Engineer: How does a binder grip a small site where cysteines and a little hydrophobic surface lie among exposed backbone and charged groups? Covering the nonpolar part risks stripping water from polar atoms that then need new partners. The target is a heavy metal transport detoxification protein from Cyanobacteriota.

Target sequence: MAIQLKVPSIVCDGCADTITKAITELDSGAKVKVNVETKEVSTETSASESAVREAITAKGHTVE

Starting minibinder, 91 residues: SWEDMSEEEFRRIIEDRIRDFVDEYGLDDISEKDVRMFARGFYELVMEEADRLSERRFRRYLFVAARDIFGGESEDDIEEFVDDIVRRMFR

Co-folded model of the target and the binder:
């Protein structure tokens, strides 16, 4: 399942790493791409969109 | 306040404070590129939120970003970083 989210709170590569780890902790087989410039997160995962959103917000980040 | 600052002044305040934090804690893995990316990215975040950005939300955004860039430093140390910047950015 492909999920695309806008995460406006991303400001640097450190934020991208945090989000990538949150998603891979949720689903170890997930493929994650983060664009720091556009604040977009794309992932191919078996997890639901709501679970992905929760994993990101649990790290303190905001999802649109 | 930050609303009266140029982009250059806003970014310089953040960059200088990151450099001080890096020196204080010996964070050798944080490069000048990382410093500039953080300052630019945070400025863009703040400008997009400008009309809705309370001090509380400013602090929250800055804390999360700082925790992400600084990694294993204590939350108390990160809050000191945030407090110093907020004092410069708000009346």
């Amino acid at each position: 399942m492909a999920i695309q989210l806008k995460v406006p709170s991303i400001v640097c590569d450190g934020c991208a790493d945090t989000i990538t780890k949150a998603i891979t902790e949720l689903d170890s087989g997930a493929k994650v791409k983060v664009n720091v410039e556009t604040k977009e997160v794309s992932t191919e995962t078996s997890a639901s969109e709501s679970a992905v959103r929760e994993a990101i917000t649990a790290k303190g980040h905001t999802v649109e | 306040s930050w609303e009266d600052m140029s982009e250059e002044e806003f970014r310089r305040i953040i960059e200088d404070r990151i450099r001080d934090f890096v020196d204080e804690y010996g964070l050798d893995d944080i490069s000048e590129k990382d410093v500039r990316m953080f300052a630019r990215g945070f400025y863009e975040l703040v400008m997009e939120e400008a009309d809705r950005l309370s001090e509380r939300r400013f602090r929250r955004y800055l804390f999360v970003a700082a925790r992400d860039i600084f990694g294993g430093e204590s939350e108390d140390d990160i809050e000191e970083f945030v407090d110093d910047i907020v004092r410069r950015m708000f009346r």

Analyst: Every structure and binding outcome here is a computed prediction, and none is a measurement. The binder begins with two helices against the target. From helix 2, M37, F38, F42 and L45 cover the target's P8, S9 and V11 to D13. From helix 3, V64, R67 and D68 meet the target's G14, C15, T18 and K59 to H61.

Engineer: What does V64I, on helix 3, do?

Analyst: It gives a poorer predicted binder, so the starting design remains the current lead. Valine and isoleucine both rest against the target's G60 and H61. The extra carbon finds no new partner, and the contacts do not explain the decline.

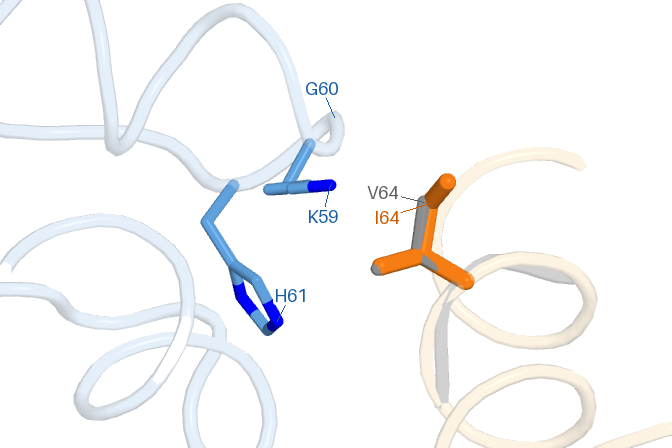
V64I beside target K59, G60 and H61, with the old side chain gray, the new one orange and target residues blue. In every panel, a dashed line is a polar contact in that particular model; the text follows the consensus of the predictions, so the two can differ.

Engineer: And M37Q, on helix 2?

Analyst: That replacement is computed to be strongly favorable and becomes the current lead. Methionine simply lies against the target's C12 and D13. Glutamine still touches that cysteine and hydrogen-bonds to both the backbone and side chain of the aspartate. An amide of similar reach probably suits this polar edge better than a thioether. Elsewhere, binder R60 gains a hydrogen bond to the backbone of target G60, and binder A65 settles against target V11.

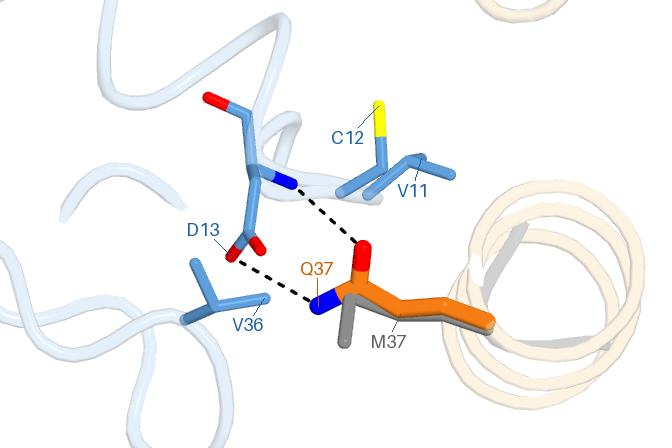
M37Q with target V11, C12, D13 and V36.

Engineer: Does reversing a charge on helix 3 with E55R matter?

Analyst: Predicted binding is about unchanged, and E55 stays. Neither side chain makes lasting contact with the target, which probably explains the indifference.

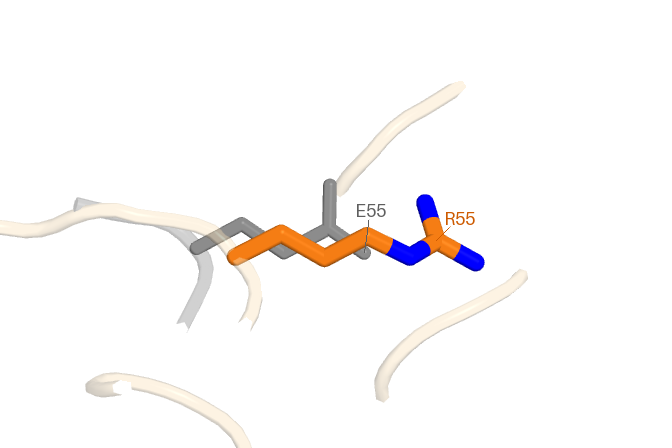
E55R, with no target residue near enough to draw.

Engineer: What about adding a methyl group to helix 2 with G41A?

Analyst: The result is a much poorer predicted binder and is dropped. Glycine only grazes target V11, while alanine sits against it, and binder I69 gains contact with target C12. However, binder Q37 loses its contact with target C12 and its hydrogen bonds to target D13. The methyl may shift how the helix sits, gaining nonpolar contact at the expense of more useful polar bonds.

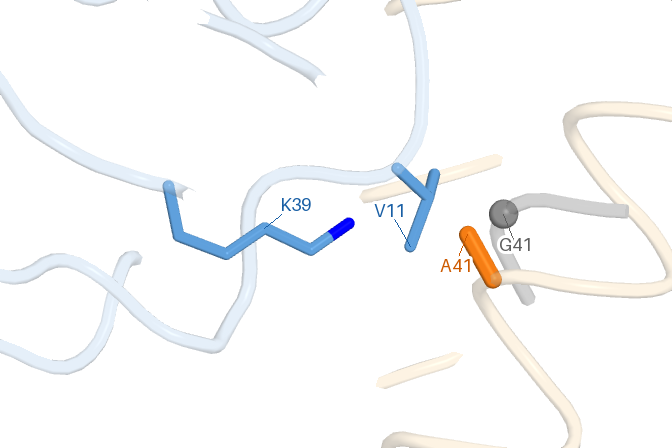
G41A near target V11 and K39.

Engineer: How does D68V fare on helix 3?

Analyst: It is computed to be strongly unfavorable, so D68 stays. Aspartate nestles against the target's G14, C15 and T18 and hydrogen-bonds to its T18 and H61. With valine, the binder cannot be placed reliably. A valine side chain accepts no hydrogen bonds, so the replacement probably removes an anchor linking the target's helix and loop.

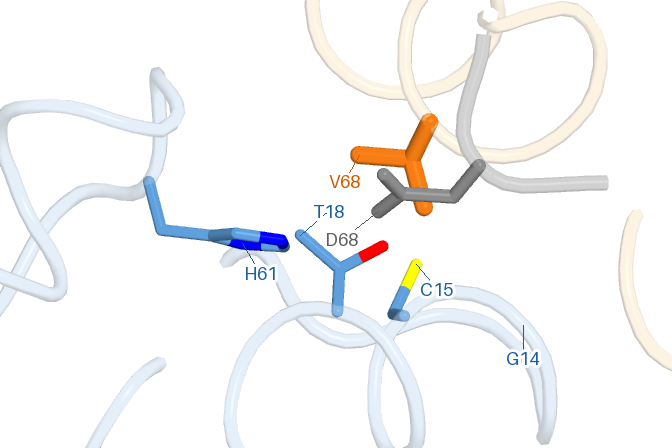
D68V among target G14, C15, T18 and H61.

Engineer: This step spans both contacting helices: G41M+E44K+V64G. What happens?

Analyst: It makes a far poorer predicted binder, with no dependable bound arrangement, and is discarded. In the current lead, G41 brushes target V11, E44 brushes target K39, and V64 covers target G60 and H61. Methionine could crowd the interface, lysine faces a like charge, and glycine removes packing while loosening a helix. Their shares of the damage cannot be separated.

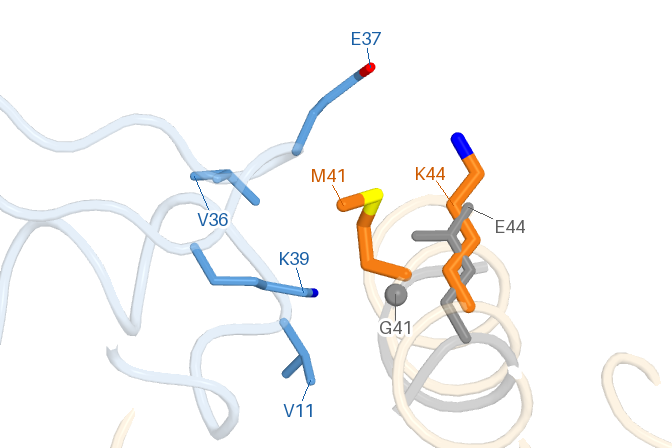
G41M and E44K with target V11, V36, E37 and K39.

Engineer: What comes of an aromatic ring on helix 2, E48Y?

Analyst: It is computed to be roughly neutral and is not adopted. Neither glutamate nor tyrosine holds a contact with the target in this model. A salt bridge appears between binder E44 and target K39, without an evident overall benefit.

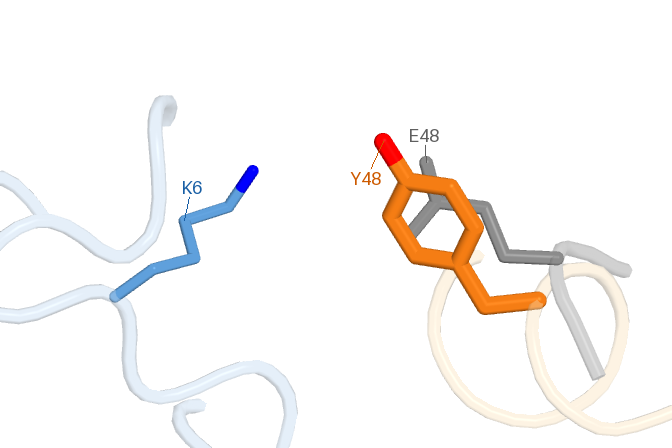
E48Y with target K6.

Engineer: And A65K, on helix 3?

Analyst: That is a much poorer predicted binder, so alanine stays. Its methyl rests on target V11, whereas the lysine variant has no trustworthy docking geometry. A long, charged side chain is probably hard to accommodate against this hydrophobic spot.

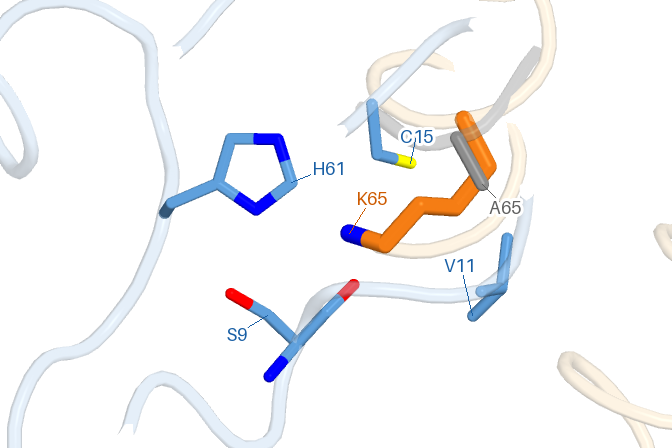
A65K with target S9, V11, C15 and H61.

Engineer: What is the call on F38E+F42L+R67L?

Analyst: The combination is computed to be highly unfavorable and is set aside, with the binder's placement unresolved. Both helix 2 phenylalanines normally touch target V11, and R67 on helix 3 hydrogen-bonds to the backbone of target K59. Putting charge into the hydrophobic cluster, shrinking an aromatic residue and removing a hydrogen-bond donor could each contribute.

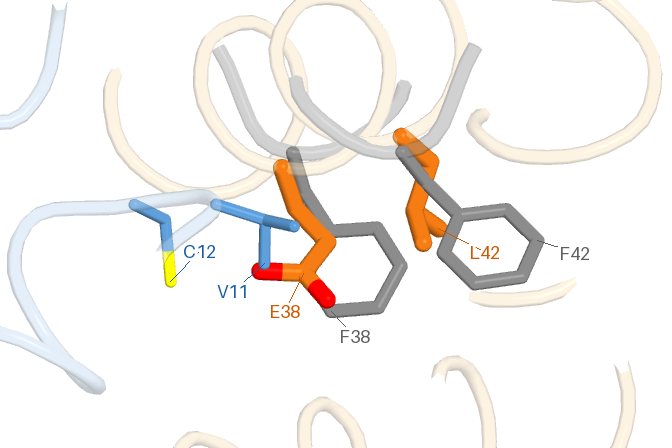
F38E and F42L beside target V11 and C12.

Engineer: Suppose that position only gains a hydroxyl, as F38Y?

Analyst: This gives a far poorer predicted binder, and phenylalanine is retained. Tyrosine still meets target V11, but binder F42 and A65 lose their contact with that valine as binder L45 gains one. The hydroxyl's need for room and a polar partner may disturb the whole cluster.

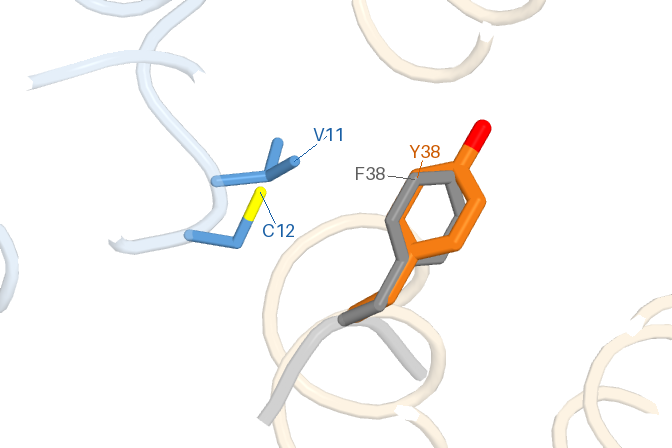
F38Y beside target V11 and C12.

Engineer: How about F38M+R60N+A65V, across helices 2 and 3?

Analyst: Together they are computed to be unfavorable, leaving the current lead in place. Methionine only skims target V11 and C12, and the shorter asparagine lacks arginine's bond to the backbone of target G60. The new valine reaches target C15 as well as V11, and binder L45 takes over from F42 against target V11. The gains apparently fail to cover the losses, though no single replacement can be blamed.

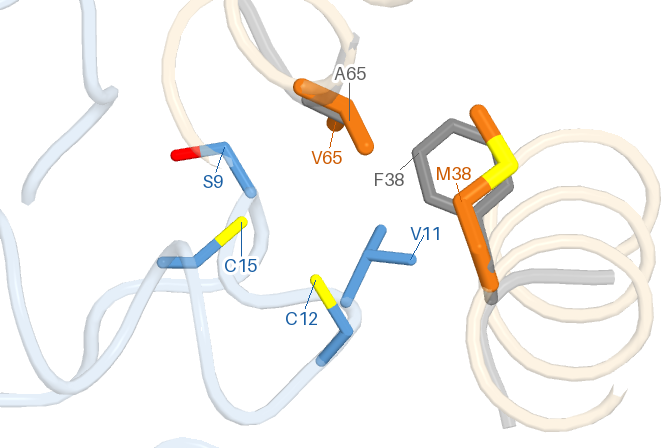
A65V and F38M with target S9, V11, C12 and C15.

Engineer: What does D23R+K33R+G41N do?

Analyst: Predicted binding stays about level, so none is carried forward. Binder positions 23, on helix 1, and 33, on helix 2, have no stable target contact before or after. Asparagine lies against target V11 and hydrogen-bonds to its backbone, while binder F38 picks up target C12. In exchange, the binder loses Q37's bond to the side chain of target D13, R60's bond to target G60 and A65's contact with target V11. A residue larger than glycine can therefore fit at 41, perhaps because its new hydrogen bond offsets the disturbance.

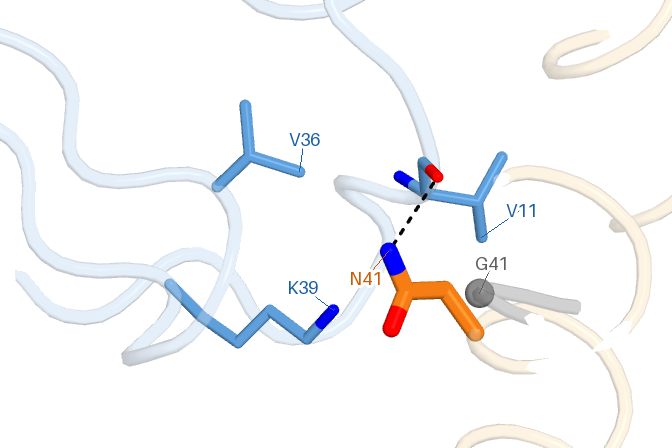
G41N with target V11, V36 and K39.

Engineer: And E48Y+S54N+I69L, covering helix 2, a loop and helix 3?

Analyst: This is a better predicted binder and becomes the current lead, with Q37 retained. Tyrosine now lies against target P8 and hydrogen-bonds to target E64, a pairing suited to its ring and hydroxyl. Leucine sits against target C12, which isoleucine hardly reaches, while binder position 54 stays unengaged. Binder F38 adds contact with target C12 and binder E44 pairs with target K39, although binder Y61 leaves target S9. Since E48Y alone is neutral, even with that salt bridge, the credit belongs to the combination.

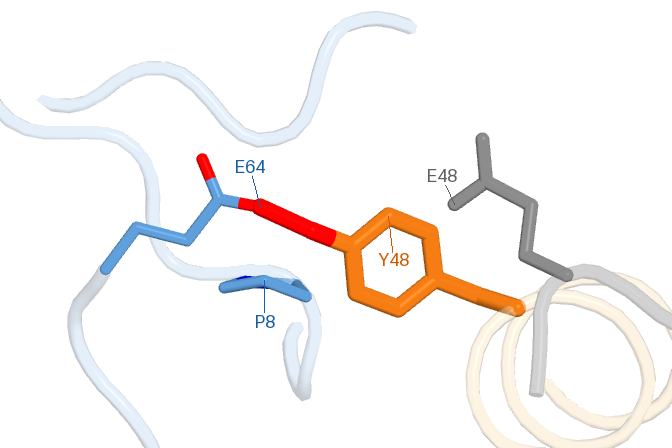
E48Y with target P8 and E64.

Engineer: From there, what follows from Q37G+Y48L+R60Q?

Analyst: The step is computed to be strongly unfavorable and is rejected. Glycine gives up glutamine's hold on target C12 and D13 and merely brushes target V11. Leucine keeps neither of tyrosine's partners, and glutamine at 60 loses the bond to the backbone of target G60. Salt bridges from binder R40 and E44 to target E37 and K39, respectively, also vanish. The polar rim seems to loosen broadly, with no one cause isolated.

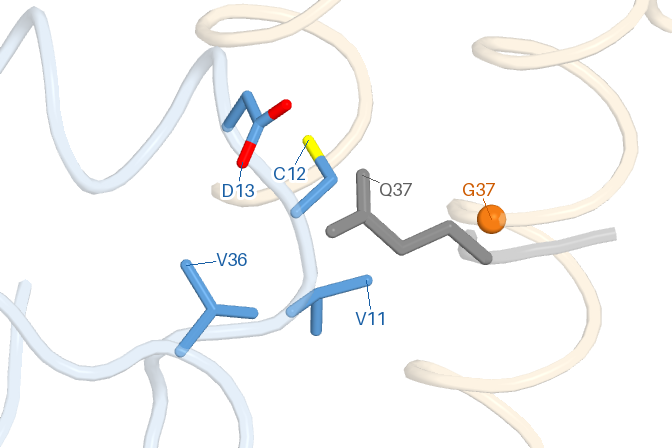
Q37G with target V11, C12, D13 and V36.

Engineer: What about R60V+A65F+L69Q, all on helix 3?

Analyst: A much poorer predicted binder results, with no credible placement, and the current lead stands. Valine cannot supply arginine's bond to the backbone of target G60. Phenylalanine may crowd target V11 where alanine fits, and glutamine puts a polar group where leucine meets target C12. Any of these could be responsible.

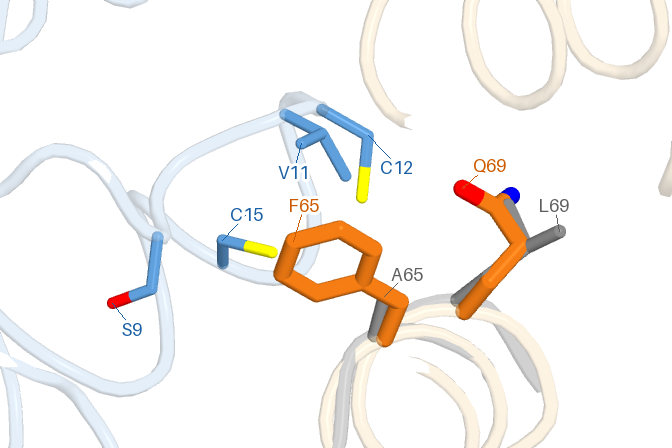
A65F and L69Q with target S9, V11, C12 and C15.

Engineer: How does G41A behave now that the current lead carries Y48, N54 and L69?

Analyst: It is computed to be unfavorable, by a smaller margin than before, and glycine stays. Alanine again presses on target V11, where glycine lightly touches target V11 and K39. Binder Q37 loses its contact with target C12 and its bond to the backbone of target D13. A like-charge approach between binder D34 and target D13 disappears too, apparently without making up the cost. In both backgrounds, the methyl seems to unseat Q37.

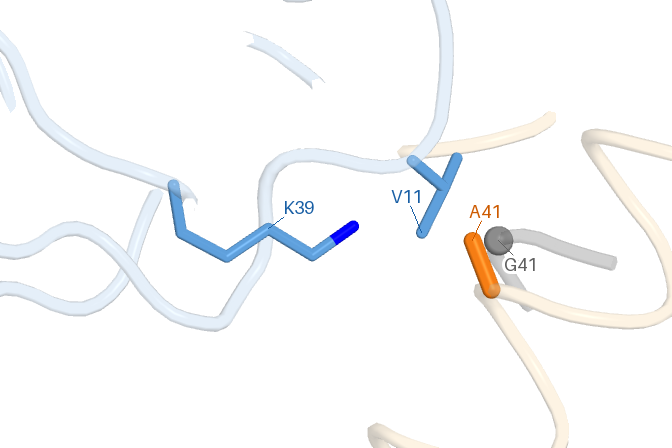
G41A beside target V11 and K39.

Engineer: Which design comes out best overall?

Analyst: The one carrying M37Q+E48Y+S54N+I69L. It is a far better predicted binder than the start, and its interface is modelled with confidence.

Final sequence: SWEDMSEEEFRRIIEDRIRDFVDEYGLDDISEKDVRQFARGFYELVMYEADRLNERRFRRYLFVAARDLFGGESEDDIEEFVDDIVRRMFR

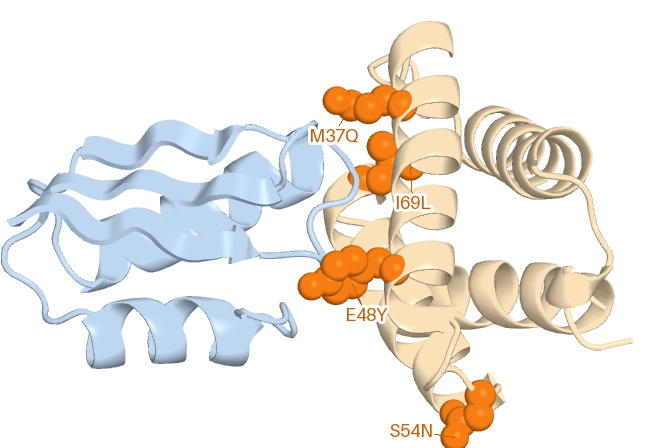
The whole final complex, with the target pale blue, the binder pale orange and side chains that differ from the start as orange spheres.

Engineer: What does this target want from a binder?

Analyst: The predictions favor a closely fitted hydrophobic patch over the target's V11 and C12, made from phenylalanines at binder positions 38 and 42, a small alanine at 65 and an aliphatic residue at 69. Binder L45 covers target S9, and at binder position 64 valine suits target G60 and H61 better than isoleucine does.

Around that patch, they favor well-placed hydrogen bonds. Single replacements most clearly support an amide at binder position 37, facing target D13, and aspartate at 68, facing target T18 and H61. The binder's R60 and R67 bond to target backbone, its Y48 spans target P8 and E64, and its R40 and E44 form salt bridges, though their individual worth is less certain.

The predictions argue against tyrosine at binder position 38, lysine and probably other bulky residues at 65, and valine at 68. At 41 they favor glycine over alanine, with asparagine tolerated in one combination. Added packing there is best avoided when it costs Q37 its hold on the target's backbone.